# Tuning an antibody Fv against a KEOPS Pcc1-like subunit

The starting design is an antibody Fv modelled against the KEOPS complex Pcc1-like subunit from a Thermoproteota archaeon, where it straddles a helix and a neighboring strand. All structures and binding effects here come from computation, not experiment.

Target sequence: MEVTLSITIRIEGERSLIERIRNALLPDFISTILDDNVEIRGRKAVWKINLAAETISRLRAITNSMLRAISLALEIENILEGMEKDLNNKLNK

Starting design: VH: QVQLVQSGAEVKKPGASVKVSCKASGYNSLERVVVWVRQAPGQGLEWMGDLDLDDGKTFYSENFKGRVTMTRDTSTSTVYMELSSLRSEDTAVYYCARRYSNSPRFKHWGQGTLVTVSS VL: DIQMTQSPSSLSASVGDRVTITCQASQDISFYLSWYQQKPGKAPKLLIYYAAKLQDGVPSRFSGSGSGQDYTLTISSLQPEDFATYYCLQFLNNLTTFGQGTKLEIK

Modelled complex:
């Protein structure tokens, strides 16, 4: 008996942030994900990432890999945002 | 394995309606959306609309909104596309296809149904 | 509405040639692009989705690339069975738009 197991990761945030992290991550994960969708809600966006596998062990592995990559991408974006604010403050002084 | 079998060719007069069926055999719960696409003779592909098999929701191309109705019959695994107020420029091959809910992956296609509209 | 422009409209090439077909979207479509092959009298056949992911069973001589507004289908070594019309499809925000097609003729 074959089954397909699936999970959806839903990430909501500022539109440009969501679009940047998706563009950074998607090329590395197109072979892993089932599909994805970005829904624009004004200045916000919702990124839904669908994952599927035939075993729970495999689904857990790809889900954890994706979550770690998202966490890293968000951390990098937070660092870059801080650097941009520092530069803008210097220019406005 | 998913296979899509469409109803046979139709000849219609201007102003009539046509209803094309698309019956799925095999099952893949991840390919939830039925897509209708047409192709006029010698022309490219034109999207008409979508039907989500899980909730029955439809989303029509603005070019066909008001003339197209897509329905499903879950007991027979069949989807229907009805196009009303036919004109000669509606002469085309009409395809059904299946896709994943959020992907440009139109993996399975029906064989096509020729609809000819002539006076 | 998002417009898709394929180039070239038609193309002649010899067996063994490297062939490149492009699609340009009127706005950033963020990898929501697929490529289809259609032979006369047949339904379209999916080749590539998510801009670069090869569909199972498609020969590895087909590849896709691109991002943003500009996407490319490449056939690395053209075979006689590759005579067909090729279409790109964009799917941003659940809106589907086909390119106008590229007819590939084998000499």
């Amino acid at each position: 008996m074959e089954v397909t197991l699936s999970i959806t990761i839903r990430i909501e945030g500022e539109r440009s942030l969501i679009e940047r992290i998706r563009n950074a991550l998607l090329p590395d994960f197109i072979s892993t994900i089932l599909d994805d969708n970005v829904e624009i809600r004004g200045r916000k966006a919702v990124w839904k990432i669908n994952l599927a596998a035939e075993t729970i062990s495999r689904l857990r592995a790809i889900t954890n890999s994706m979550l770690r990559a998202i966490s890293l991408a968000l951390e990098i974006e937070n660092i870059l945002e801080g650097m941009e604010k520092d530069l803008n403050n210097k220019l406005n002084k | 394995q998913v296979q899509l079998v469409q109803s046979g060719a139709e000849v219609k007069k201007p102003g009539a309606s046509v209803k094309v069926s698309c019956k799925a055999s095999g099952y893949n719960s991840l390919e939830r959306v039925v897509v209708w696409v047409r192709q006029a003779p010698g022309q490219g592909l034109e999207w008409m609309g979508d039907l989500d098999l899980d909730d029955g929701k439809t989303f029509y191309s603005e070019n066909f909104k008001g003339r197209v109705t897509m329905t499903r019959d879950t007991s027979t695994s069949t989807v229907y596309m009805e196009l009303s107020s036919l004109r000669s420029e509606d002469t085309a091959v009409y395809y059904c296809a299946r896709r994943y809910s959020n992907s440009p992956r139109f993996k399975h296609w029906g064989q096509g149904t020729l609809v000819t509209v002539s006076s | 509405d998002i417009q898709m422009t394929q180039s070239p409209s038609s193309l002649s090439a010899s067996v063994g040639d490297r062939v490149t077909i492009t699609c340009q979207a009127s706005q950033d479509i963020s990898f929501y692009l697929s490529w289809y092959q259609q032979k006369p009298g047949k339904a379209p056949k999916l080749l590539i989705y998510y801009a670069a992911k090869l569909q199972d069973g498609v020969p590895s001589r087909f590849s896709g690339s691109g991002s943003g507004q500009d996407y490319t289908l490449t056939i690395s070594s053209l075979q006689p069975e590759d005579f067909a019309t090729y279409y790109c499809l964009q799917f941003l925000n659940n809106l589907t738009t086909f390119g106008q097609g590229t007819k590939l003729e084998i000499k």

H: and L: mark the binder's heavy and light chains, each numbered sequentially; residues without a prefix belong to the target.

On the helix, L:F31 rests against N23, L26 and P27, and the L:S30 backbone hydrogen-bonds to R22. L:Y32 and L:Y50 bridge helix and strand, both hydrogen-bonding to D36, while L:K53 touches S31. From the heavy chain, H:Y100, H:N102 and H:S103 cover L34, D35 and N37, and H:L30 meets T4 and L34. Each new design is compared with the incumbent, the best so far.

## H:S101T, L:Y32H, L:Y50P and L:K53Y

Together, H:S101T, L:Y32H, L:Y50P and L:K53Y are computed to be unfavorable. The tyrosines that bond to D36 are both replaced, and no reliable binding pose emerges. Their loss is a plausible cause, but the four changes cannot be judged separately.

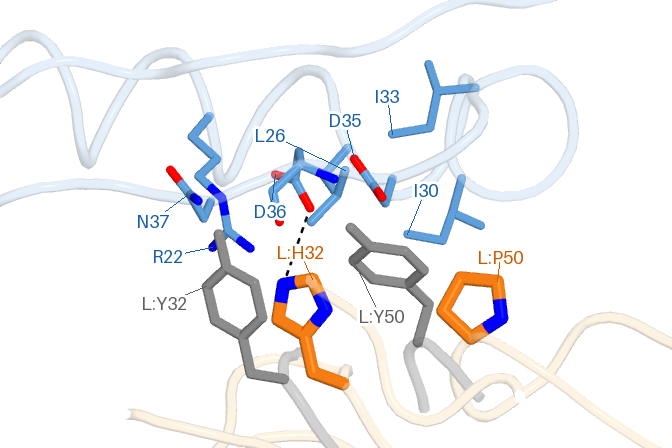
L:Y32H and L:Y50P near R22, I30 and D36, with old side chains in gray, new ones in orange and target residues in blue. Each close-up shows one of several predicted models, with close polar atoms joined by dashes; the description keeps to bonds found in a majority of the models.

## L:S30N

L:S30N, in CDR-L1, is computed to be unfavorable. Serine holds R22 through its backbone, which asparagine could in principle do too, yet the design cannot be placed with confidence. The contacts do not explain why.

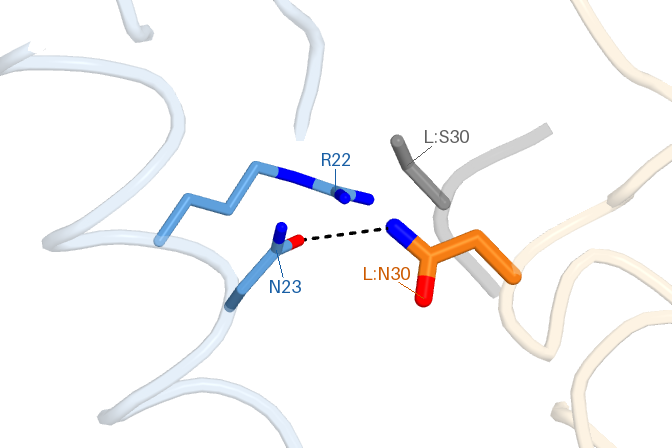
L:S30N beside target R22 and N23.

## L:Y50S

The computed effect of L:Y50S, in CDR-L2, is unfavorable. Tyrosine lies against L26, I30, I33 and D35 and bonds to both the side chain and backbone of D36. The serine design has no dependable pose, probably because so short a residue can neither cover the hydrophobic patch nor put its hydroxyl in the same place.

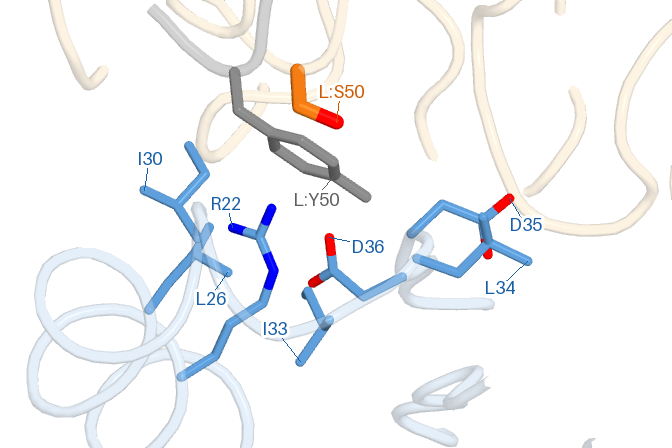
L:Y50S among target L26, I30, I33 and D36.

## L:Y32F

Removing a hydroxyl with L:Y32F is computed to be unfavorable. Tyrosine hydrogen-bonds to R22, D36 and the backbone from D36 to V38; with phenylalanine, the pose is uncertain. Since the ring stays, the hydroxyl's network appears central to seating the Fv.

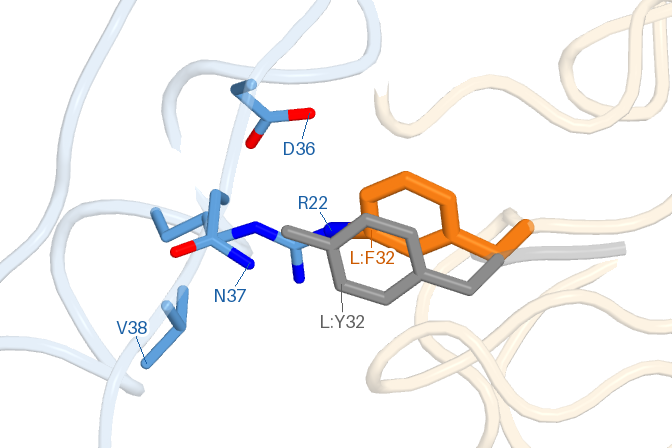
L:Y32F with target R22, D36, N37 and V38.

## L:F31R

For L:F31R, the computed result is unfavorable. Phenylalanine covers N23, L26 and P27, whereas the arginine design finds no convincing placement. A flexible, charged side chain is likely a poor match for this largely nonpolar stretch of helix.

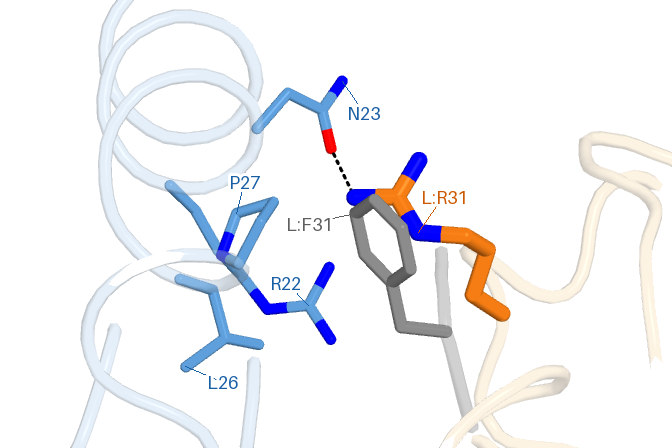
L:F31R next to target N23, L26 and P27.

## L:S30V

Introducing valine with L:S30V is computed to be unfavorable. The model is too uncertain to show whether the backbone bond to R22 survives. Valine branches close to the main chain and might disturb the loop's shape.

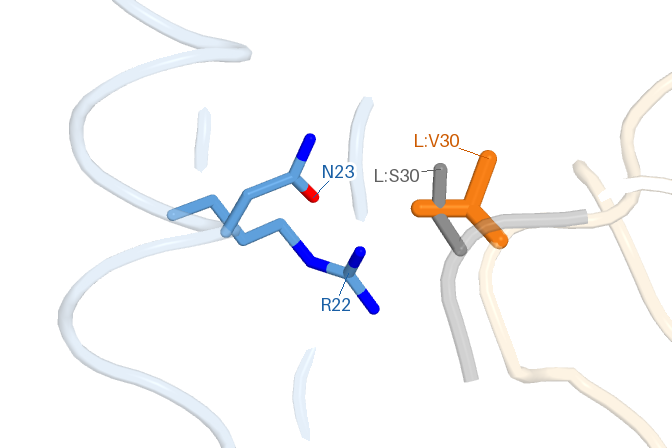
L:S30V alongside target R22 and N23.

## L:S30D

L:S30D comes out of the computation as unfavorable. Aspartate looks like a natural partner for R22, but serine's bond comes from its backbone, and the new design has no trustworthy pose. A nearby opposite charge does not guarantee a salt bridge.

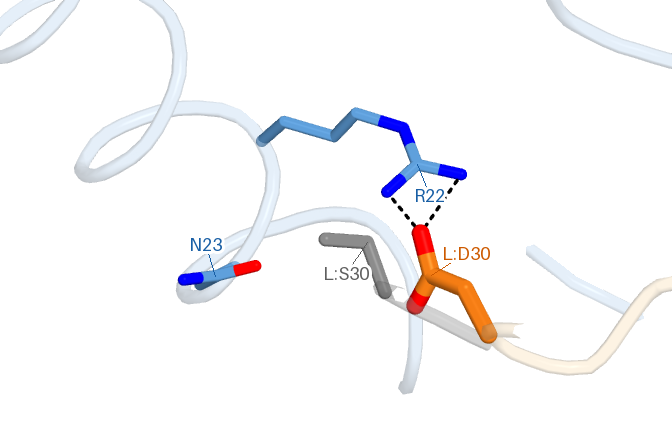
L:S30D near target R22 and N23.

## H:N102W

H:N102W, in CDR-H3, is computed to be favorable and gives a new incumbent. Asparagine touches D35 and N37 and bonds to D35 through its backbone. Tryptophan keeps all of that and extends over T8, D36, K48 and N50, while the H:S101 backbone gains a bond to D35. The broad indole probably helps by covering strand surface that asparagine cannot reach.

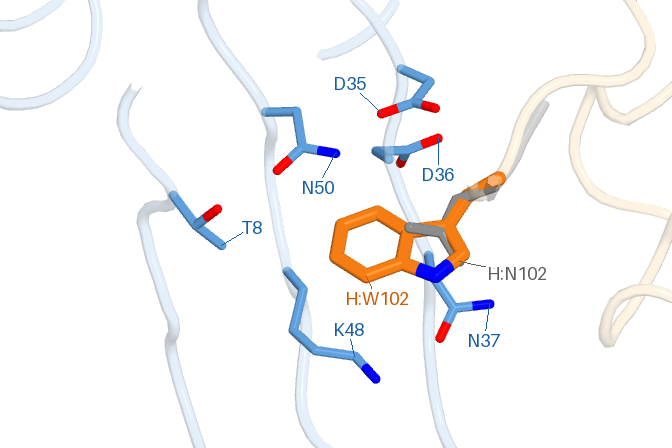
H:N102W with target T8, D35, N37, K48 and N50.

## L:Y50M

Against this incumbent, L:Y50M is computed to be unfavorable. Of tyrosine's contacts, methionine retains only I30, and the bonds to D36 disappear. L:F31 also loses L26, although L:Y32 gains a bond to the N37 backbone. Hydrophobicity alone seems insufficient here, just as serine's hydroxyl alone does.

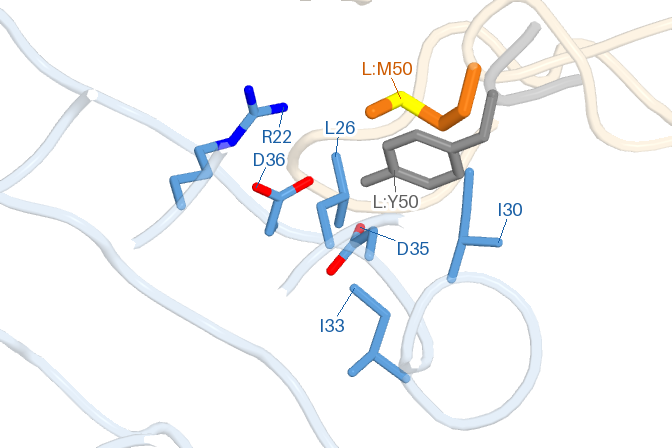
L:Y50M among target L26, I30, D35 and D36.

## H:S103D

The computed effect of H:S103D is strongly unfavorable. Serine sits against D35, and the aspartate design cannot be positioned reliably. Repulsion between neighboring carboxylates is a reasonable inference.

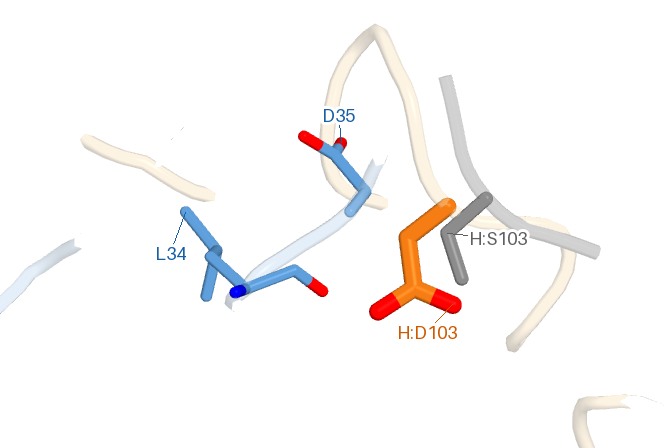
H:S103D laid onto the earlier design's pose, beside target L34 and D35.

## H:W102N, H:S103N, L:K53N and L:L92G

Combining H:W102N, H:S103N, L:K53N and L:L92G is computed to be strongly unfavorable, and no credible pose results. In the incumbent, H:S103 touches D35, L:K53 touches I30 and S31, and L:L92 has no consistent contact. Giving up tryptophan's wide footprint probably contributes, though its share is not isolated.

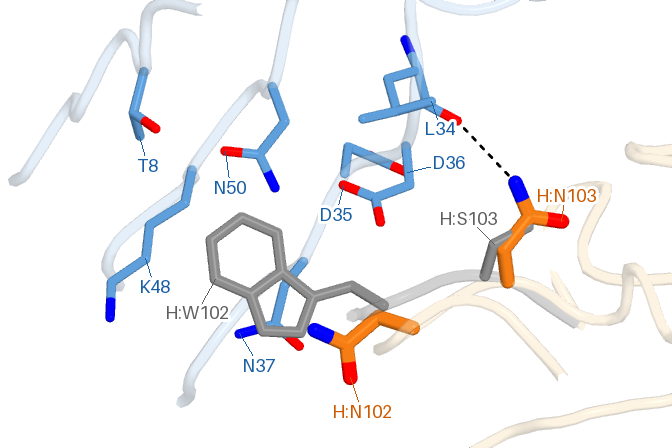
H:W102N and H:S103N near target T8, D35, N37 and K48.

## H:Y100H, H:W102H, L:Y50N and L:K53F

As a set, H:Y100H, H:W102H, L:Y50N and L:K53F are computed to be strongly unfavorable. Aromatic residues covering L34, the strand surface and the L26/I30 patch all shrink, and the binding geometry becomes unclear. Lost packing is plausible, but no single change can be blamed.

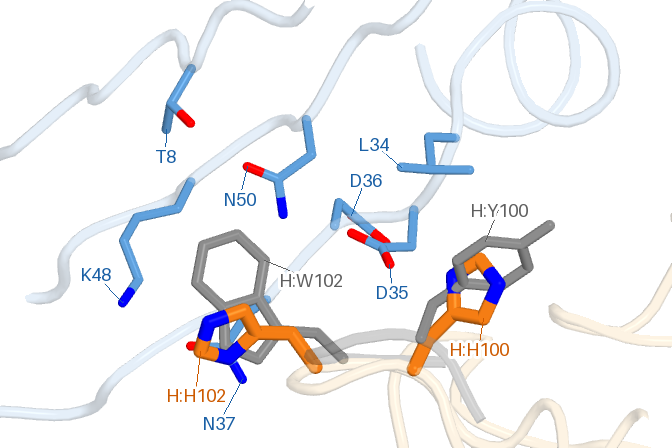
H:W102H and H:Y100H with target L34, D35, K48 and N50.

## L:K53A

Trimming lysine with L:K53A is computed to be favorable, so the change is carried forward. Lysine contacts I30 and S31; alanine keeps only I30. No new contact explains the gain, though it may help to remove a flexible, charged side chain that has no salt bridge to the target.

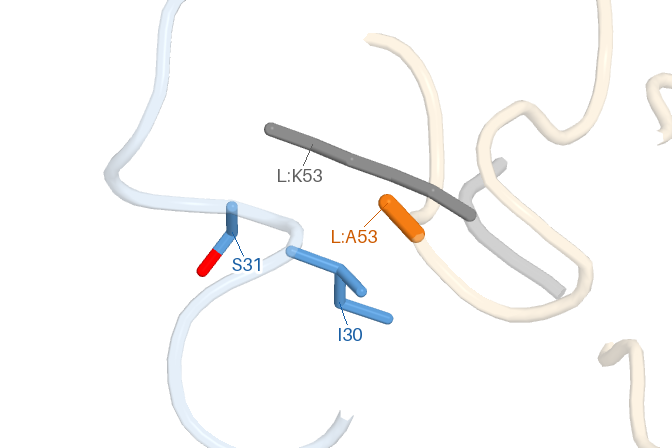
L:K53A beside target I30 and S31.

## H:Y100S

H:Y100S is computed to be favorable and joins the incumbent. Serine preserves tyrosine's contact with L34 and adds a hydrogen bond to D35, while H:L30 now reaches A52. The ring appears dispensable here, with a short polar side chain better placed to meet the aspartate.

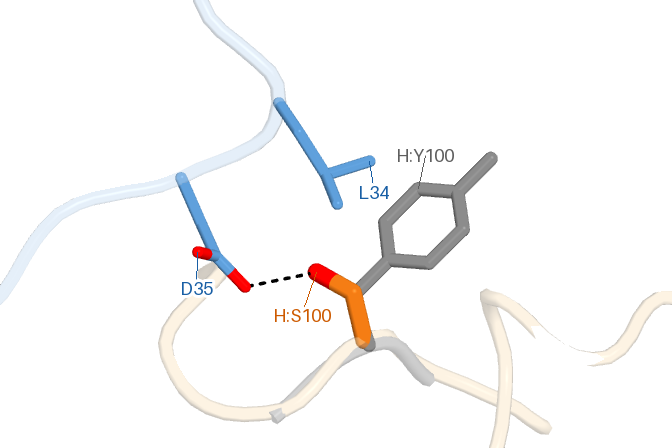
H:Y100S next to target L34 and D35.

## L:S30Y

L:S30Y is computed to be roughly neutral, so the incumbent keeps serine. Tyrosine retains the backbone bond to R22, bonds to R15 and E19, and lies against E19, V38 and I40. L:Y32 also gains strand contacts, but L:F31 loses P27 and L:Y50 loses D35. Those losses, or the cost of stripping water from charged groups, may cancel the gains.

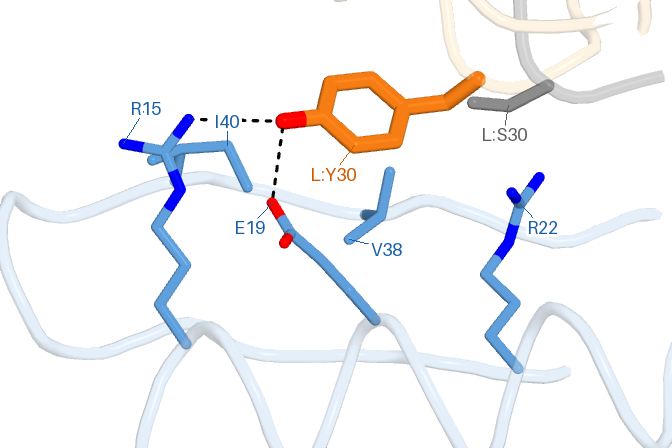
L:S30Y among target R15, E19, R22, V38 and I40.

## L:S30V on the current incumbent

In this background, the computed effect of L:S30V is strongly unfavorable. Valine keeps the backbone bond to R22, but L:F31 loses L26 and P27, and L:Y32 loses its bond to R22 despite gaining strand contacts. The harm seems to pass through the neighbors, loosening the loop's modelled hold on the helix. Size alone is an unlikely cause, since tyrosine is tolerated.

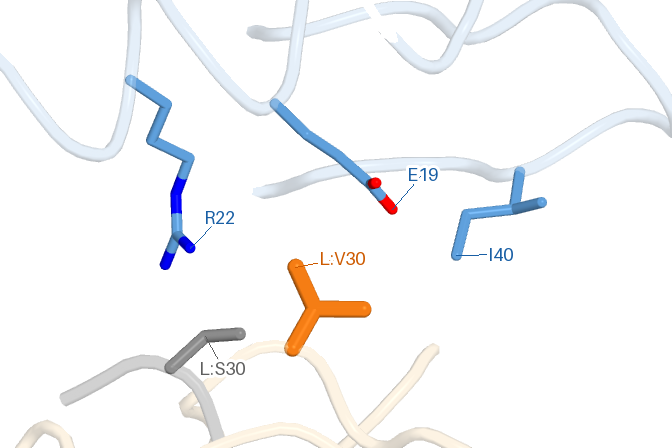
L:S30V with target E19, R22 and I40.

## H:Y27K, L:S30Y, L:F31W and L:L92K

The combination of H:Y27K, L:S30Y, L:F31W and L:L92K is computed to be favorable and becomes the incumbent. L:Y30 again reaches R15, E19, V38 and I40. L:W31 covers N23 as well as the L26 and P27 that phenylalanine touches. In CDR-L3, L:K92 bonds to the V38 backbone, where leucine has no lasting contact. Neither H:Y27 nor H:K27 engages the target steadily.

Elsewhere, L:Y32 gains contacts with D36 and V38, while L:Y50 loses I33 and D35. Since L:S30Y alone is neutral, the benefit presumably needs at least one of the other changes, but which is unresolved.

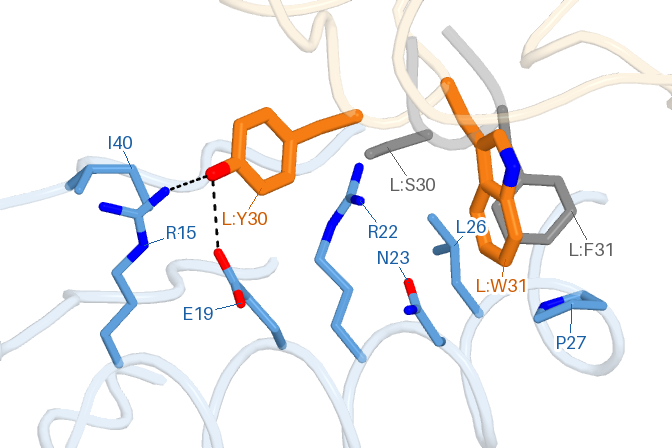
L:S30Y and L:F31W near target R15, E19, N23, L26 and P27.

## The resulting design

The best design overall carries H:Y27K, H:Y100S, H:N102W, L:S30Y, L:F31W, L:K53A and L:L92K. It is computed to be far more favorable than the start, and its interface is predicted with confidence.

Final design: VH: QVQLVQSGAEVKKPGASVKVSCKASGKNSLERVVVWVRQAPGQGLEWMGDLDLDDGKTFYSENFKGRVTMTRDTSTSTVYMELSSLRSEDTAVYYCARRSSWSPRFKHWGQGTLVTVSS VL: DIQMTQSPSSLSASVGDRVTITCQASQDIYWYLSWYQQKPGKAPKLLIYYAAALQDGVPSRFSGSGSGQDYTLTISSLQPEDFATYYCLQFKNNLTTFGQGTKLEIK

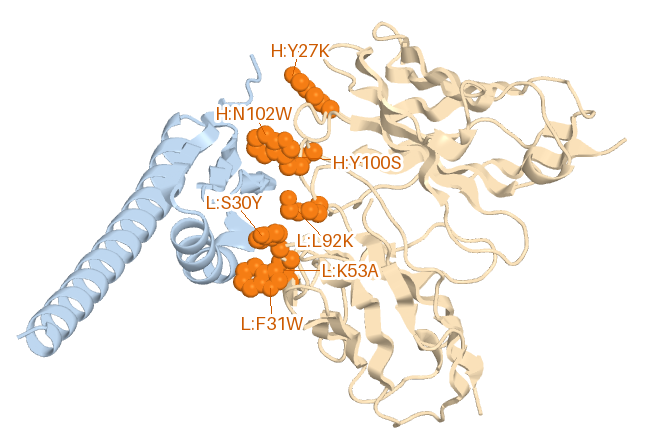
The whole final complex, with the target in pale blue, the binder in pale orange and side chains that differ from the start as orange spheres.

## What this target wants

The predictions favor a binder that pairs hydrogen bonds along D35 to V38 with aromatic cover on either side. L:Y32 and L:Y50 are best left as tyrosines, the first for its hydroxyl network and the second for spanning L26 and I30 while bonding to D36. In CDR-H3, the preference is for a broad ring at H:W102 and a small hydrogen-bond donor at H:S100, with backbone bonds securing D35.

Along the helix, the models favor an aromatic residue such as L:F31 or L:W31 and a small one such as L:A53. L:Y30 is tolerated alone, while L:K92 is supported only in combination.

The predictions argue against aspartate in place of H:S103, arginine on the L26/P27 patch, and asparagine, aspartate or valine in place of L:S30. They also suggest checking what the neighbors lose before trusting any added contact.